Substitutions in a minibinder against translation initiation factor IF-3

The target was translation initiation factor IF-3 from the Patescibacteria group, possibly just one domain of it. The site spanned helices and strands, mixing hydrophobic and charged side chains.

Target sequence: MRLIDEEGRQIDVLDRNKALELAQEKGLDLVEVAPQAKPPVVKLIDYNKFLYQLKKKKQEEKKKTVVSETKEIRLKPFIDKHDLDIKLKRVREFLQEGDKVRFSVLFTGRTLSKKEIGEKLLKGIIEELKNDAKVDREIHMEGRRMILLISKLK

Starting 93-residue minibinder: SREEDERRIRSARRQLRMYAEQMNTLREFAGMEPVDFLGLDADQLREAGRAFVARVRRQATDELAQMMIRFHTAKVTRTIELMQEVAELERRL

The binder met the site mainly with helices 1 and 3. Each mutant was made from the parent, meaning the best design so far, and compared with it. All structures and outcomes here were computed, and none was checked by experiment.

Mutant 1. Phenylalanine replaced both Leu64 and Lys75 in binder helix 3. Leu64 had packed against target Phe50 and Lys57, while Lys75 had touched Tyr47 and formed a salt bridge with Asp29. The pair was expected to help, and the mutant became the parent. Phe64 additionally reached Gln53 and Leu54, and Phe75 kept Tyr47 but gave up the bridge. Broader hydrophobic packing may have outweighed that loss, though neither substitution could be credited alone.

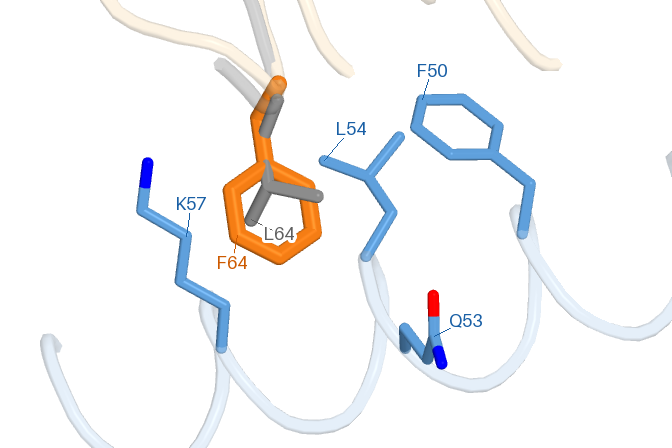
Phenylalanine in place of Leu64 near target Phe50, Gln53, Leu54 and Lys57, with the old side chain gray, the new one orange and target residues blue. Only one of the repeated predictions is pictured each time, with dashes for its possible hydrogen bonds; the discussion ignores those that don't recur across predictions.

Mutant 2. Leucine took the place of Arg70 in helix 3, which lay across the target's strand residues Val31 and Val33. The prediction was essentially unchanged, so the parent stayed. Leu70 touched only Val31, its greater hydrophobicity perhaps offsetting its shorter reach.

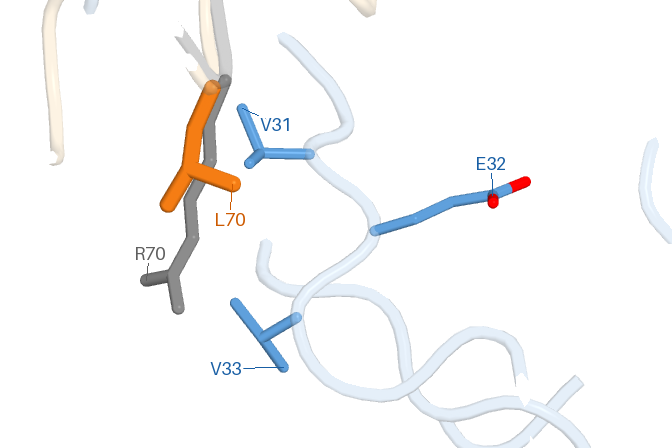
Leucine in place of Arg70, beside target Val31, Glu32 and Val33.

Mutant 3. Threonine replaced Phe64, which covered target Phe50, Gln53, Leu54 and Lys57, and isoleucine replaced Glu81, the helix 3 salt-bridge partner of target Arg16. This was expected to be a much weaker binder. Thr64 kept Phe50 and hydrogen-bonded to Lys57, while Ile81 only grazed Arg16. Binder Arg78 moved from Arg16 to bond with target Asp29 and the Leu30 backbone, apparently too little to repay the lost packing and charge pair.

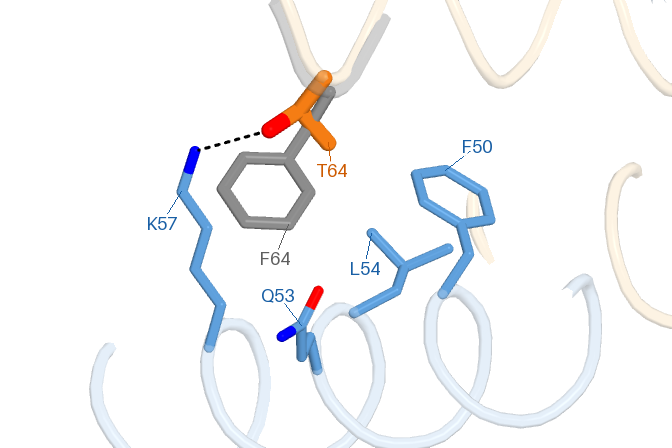
Threonine in place of Phe64, with target Phe50, Gln53, Leu54 and Lys57.

Mutant 4. Valine went in for Phe71 and glycine for Ala74, both in helix 3. Phe71 had contacted target Asp29, Val31, Ile45, Tyr47 and Phe50, whereas Ala74 merely brushed Leu30 and Val31. By the score, the mutant was far inferior. Val71 retained only Val31 and Tyr47, Gly74 had no stable contact, and binder Leu26, Phe64 and Met67 also lost packing. Valine may have underfilled the space, and both newcomers tend to destabilize helices.

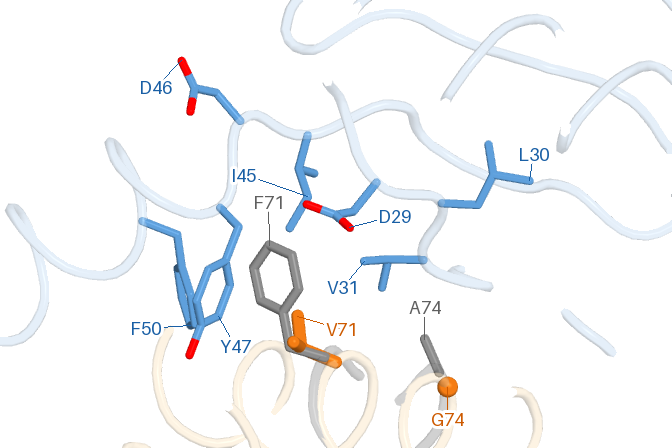
Valine and glycine in place of Phe71 and Ala74, near target Val31, Ile45, Tyr47 and Phe50.

Mutant 5. Alanine was substituted for Leu26, a helix 1 residue resting on target Tyr47. The substitution was expected to hurt badly. No reliable bound arrangement emerged, so new contacts could not be read. A methyl group was probably too small to maintain the packing.

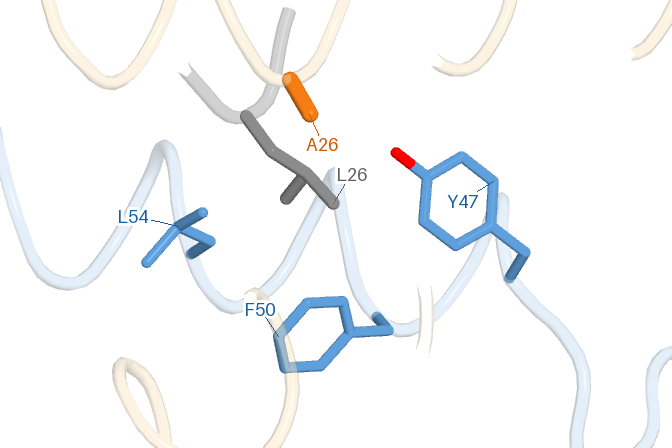
Alanine in place of Leu26, with target Tyr47, Phe50 and Leu54.

Mutant 6. The same Leu26, against target Tyr47, was changed to phenylalanine. A far weaker binder was predicted, again without a trustworthy complex. Since smaller and larger side chains both fared poorly, the position seemed to need leucine's particular size and shape.

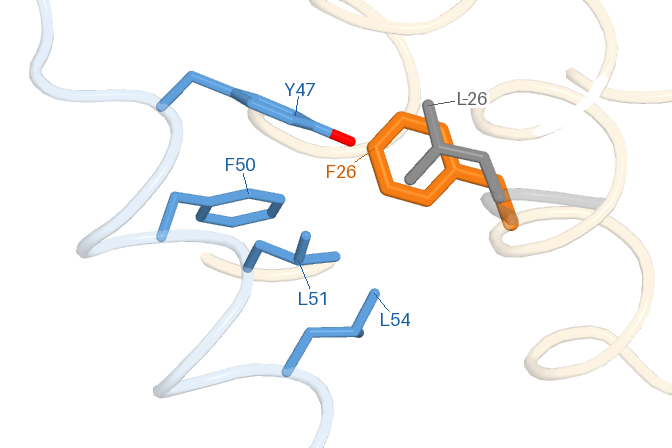
Phenylalanine in place of Leu26, with target Tyr47, Phe50, Leu51 and Leu54.

Mutant 7. Methionine replaced Leu26, next to target Tyr47, and tyrosine replaced Phe71, amid target Asp29, Val31, Ile45, Tyr47 and Phe50. Together they were expected to hurt greatly, and the binder's placement became uncertain. Losing leucine's branched shape or burying a hydroxyl could each have been responsible.

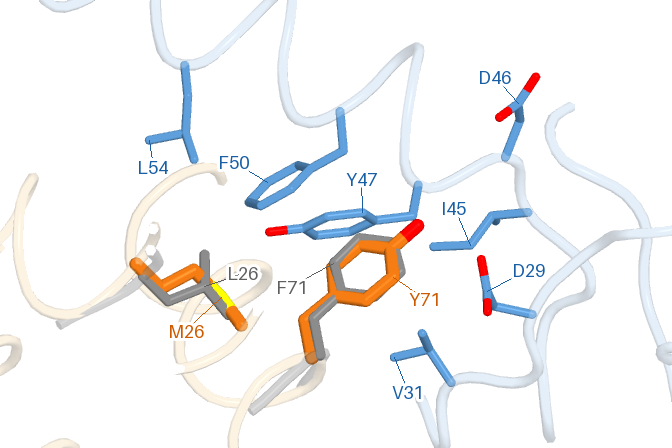
Tyrosine in place of Phe71 and methionine in place of Leu26, around target Val31, Ile45, Tyr47 and Phe50.

Mutant 8. Leucine alone was put in place of Phe71, in that same largely hydrophobic cluster. The mutant was expected to be a stronger binder and became the parent. Leu71 held target Val31, Ile45 and Phe50 while releasing Asp29 and Tyr47, and binder Phe75 now also packed against Asp29. Leucine probably fitted more comfortably and let its neighbor settle.

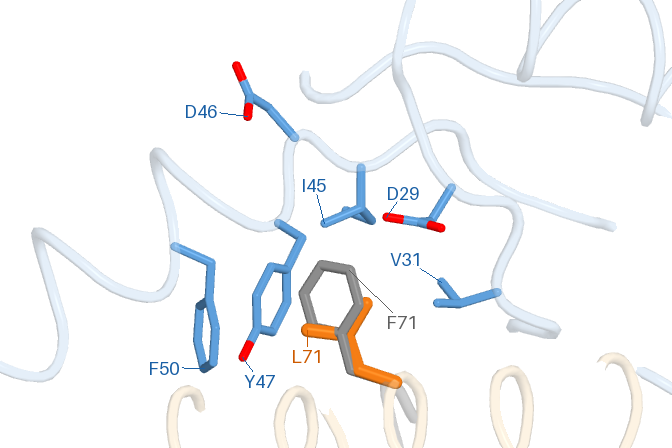
Leucine in place of Phe71, among target Asp29, Val31, Ile45, Tyr47 and Phe50.

Mutant 9. Glutamine replaced Met68 in helix 3, which touched target Phe50 and Leu54. The score rated the two designs alike, and methionine was retained. Gln68 made the same contacts, suggesting that a chain of similar length sufficed even with a polar tip.

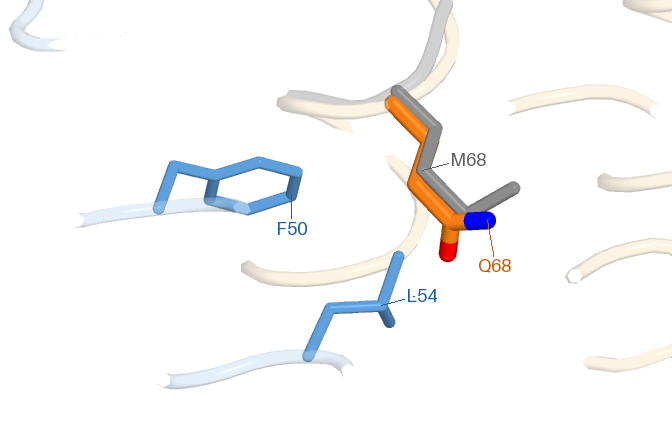
Glutamine in place of Met68, beside target Phe50 and Leu54.

Mutant 10. Phenylalanine replaced Arg70, over target Val31 and Val33, and leucine replaced Glu81, paired with target Arg16. The result was far inferior by the score and could not be positioned with confidence. The rigid ring may have fitted badly, but removal of the Glu81 salt bridge, shared with mutant 3, was also a suspect.

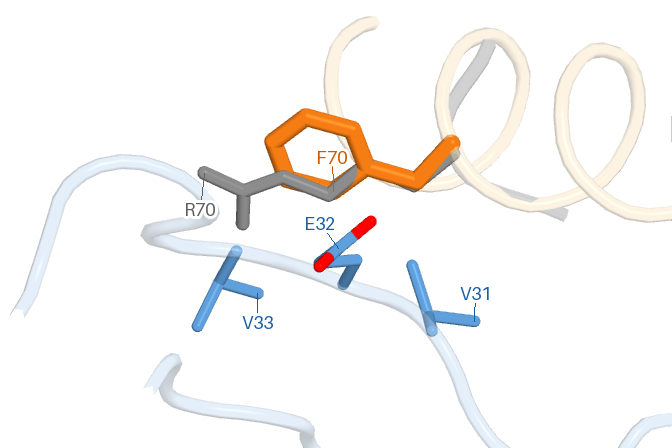
Phenylalanine in place of Arg70, with target Val31, Glu32 and Val33.

Mutant 11. Arginine was introduced in place of Gln22, which packed against target Tyr47 from helix 1. This was expected to help and was carried forward in the new parent. Arg22 kept the Tyr47 contact and added a salt bridge to target Asp29. It likely supplied the positive partner that Asp29 had lost with Lys75.

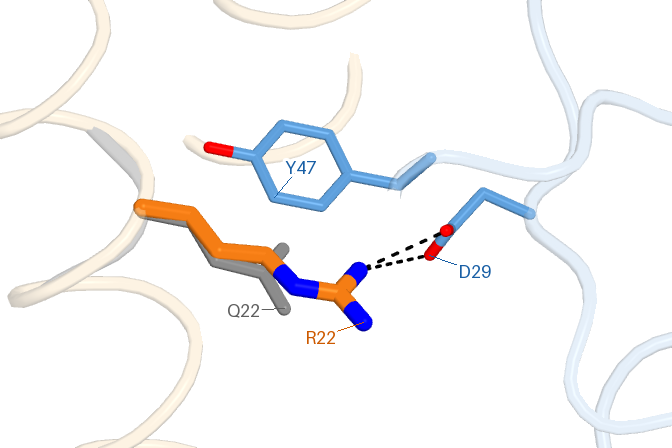
Arginine in place of Gln22, with target Asp29 and Tyr47.

Mutant 12. Histidine replaced Tyr19, a helix 1 residue only just touching target Asp29. No real difference was predicted, and the parent stood. His19 was equally marginal, so the position probably contributed little.

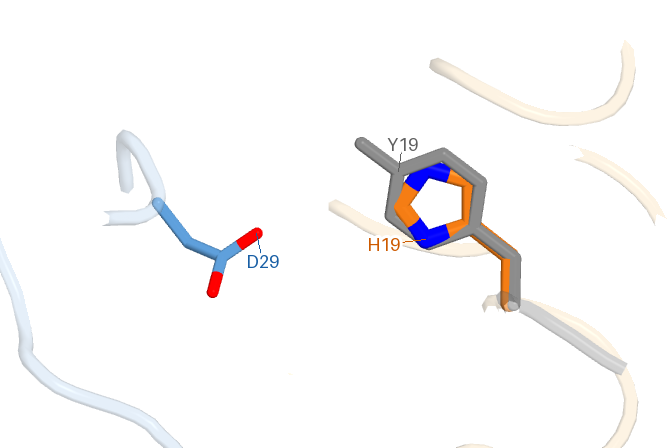
Histidine in place of Tyr19, near target Asp29.

Mutant 13. Serine replaced the loop residue Asp62, salt-bridged to target Lys57, and leucine replaced Arg70, on target Val31 and Val33. The combination was expected neither to help nor to hurt, and was not kept. Ser62 made no lasting contact, and Leu70 touched only Val31. The loop's bridge seemed dispensable, perhaps because water competed for it.

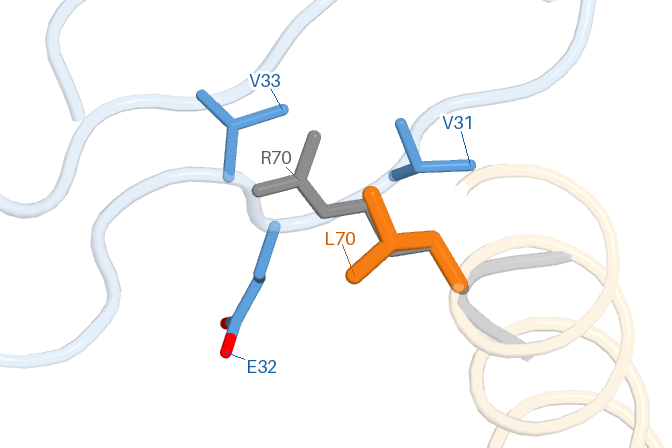
Leucine in place of Arg70, next to target Val31, Glu32 and Val33.

Mutant 14. Leucine in place of Arg70, the contact for target Val31 and Val33, was tried alone in the current parent. It came out level by the score, leaving arginine in place. Leu70 lost Val33 while binder Ala74 gained packing on Val31, possibly an even trade.

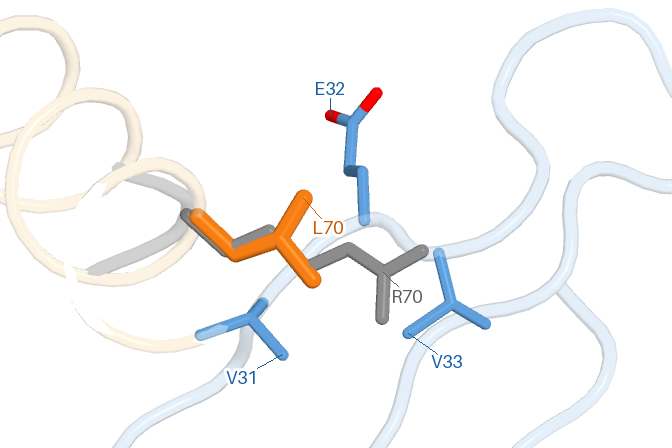
Leucine in place of Arg70, shown with target Val31, Glu32 and Val33.

Mutant 15. Tyrosine replaced Phe29 of binder helix 1, which lay along target Leu51, Leu54, Lys55 and Lys58. Binding was expected to be about the same, and the parent was kept. Tyr29 preserved those contacts, so the ring presumably did the work and the hydroxyl was simply accommodated.

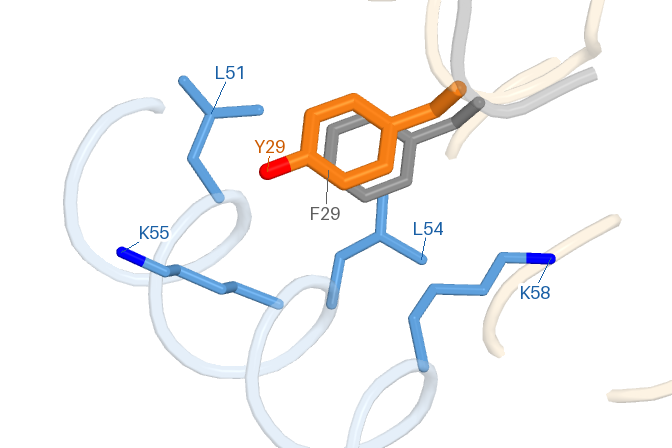
Tyrosine in place of Phe29, with target Leu51, Leu54, Lys55 and Lys58.

Mutant 16. Leucine returned in place of Phe64, on target Phe50, Gln53, Leu54 and Lys57, and lysine replaced Arg70, on target Val31 and Val33. The mutant was comparable by the score and was set aside. Leu64 kept Phe50 and Lys57, and Lys70 kept Val31. The wider reach of Phe64 thus appeared unnecessary here, hinting that Phe75 had mattered more in mutant 1.

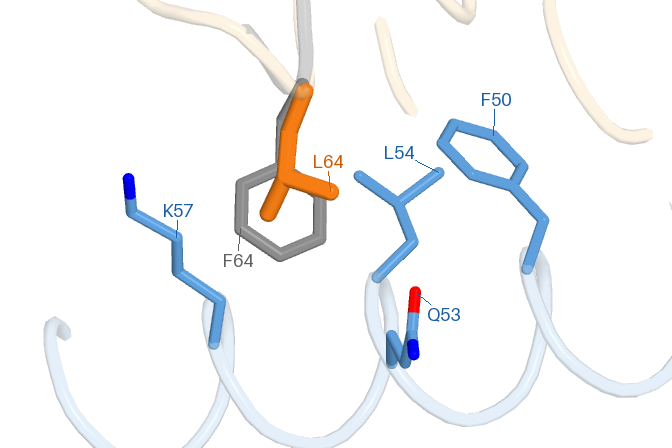
Leucine in place of Phe64, with target Phe50, Gln53, Leu54 and Lys57.

Mutant 17. Valine replaced Arg22 and isoleucine replaced Phe75, both of which had contacted target Asp29 and Tyr47. A much weaker binder was expected, with no dependable model of the complex. Valine could not form the salt bridge, and both β-branched residues may have packed poorly or strained their helices. Their effects could not be separated.

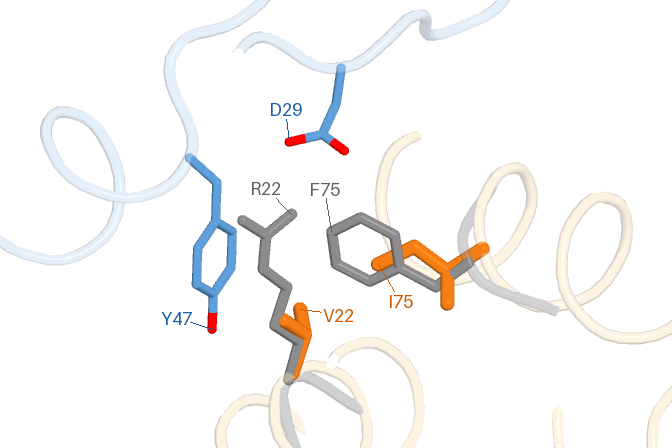
Valine and isoleucine in place of Arg22 and Phe75, laid onto the parent's pose beside target Asp29 and Tyr47.

Mutant 18. Lysine replaced Arg78 in helix 3, which packed against target Leu20 and sat near the like-charged Arg16. This was expected to hurt, and the parent remained. Lys78 had no persistent target contact, suggesting that arginine's longer, flat-ended side chain gave packing that a positive charge alone could not.

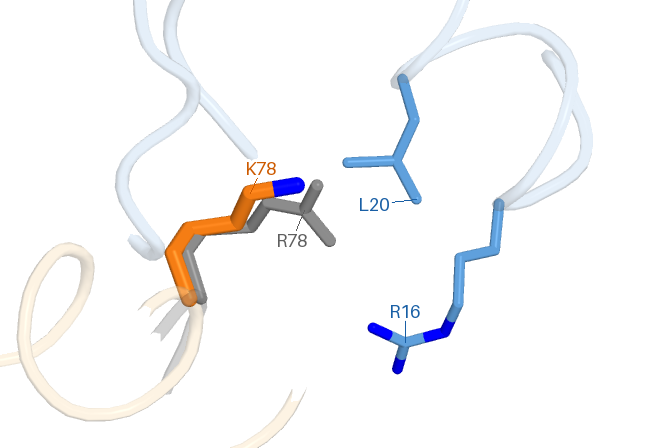
Lysine in place of Arg78, near target Arg16 and Leu20.

The best design overall was mutant 11, carrying Arg22, Phe64, Leu71 and Phe75. It was far superior to the start by the score, and its interface was predicted with confidence.

Final sequence: SREEDERRIRSARRQLRMYAERMNTLREFAGMEPVDFLGLDADQLREAGRAFVARVRRQATDEFAQMMIRLHTAFVTRTIELMQEVAELERRL

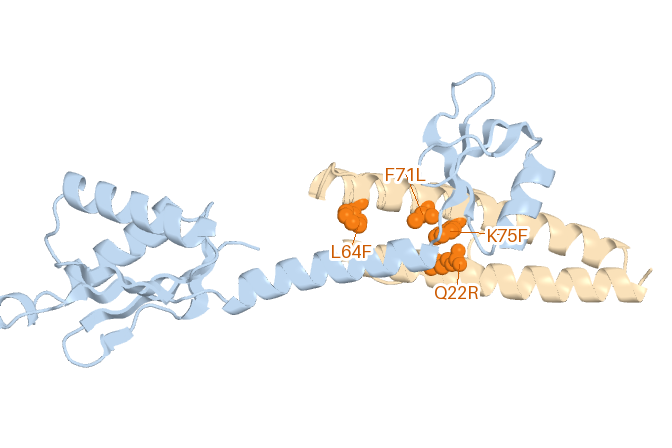
The final complex, with the target pale blue, the binder pale orange and side chains that differ from the start as orange spheres.

For this target, the predictions favored well-fitted hydrophobic packing over bulk alone: binder Leu26 against target Tyr47, Leu71 among Val31, Ile45 and Phe50, and Phe75 over Tyr47 and Asp29. They accepted phenylalanine or leucine at binder position 64, phenylalanine or tyrosine at 29, methionine or glutamine at 68, and arginine, leucine or lysine at 70. Positions 19 and 62 seemed to matter little.

Among charged residues, they favored binder Arg22 paired with target Asp29, Arg78 against Leu20 and, less certainly, Glu81 paired with Arg16. They argued against resizing Leu26 or trading Arg78 for lysine. On the weaker evidence of double mutants, they also discouraged losing Glu81, placing glycine at 74, adding aromatic bulk at 70 or 71, and putting β-branched residues at 22, 64, 71 or 75.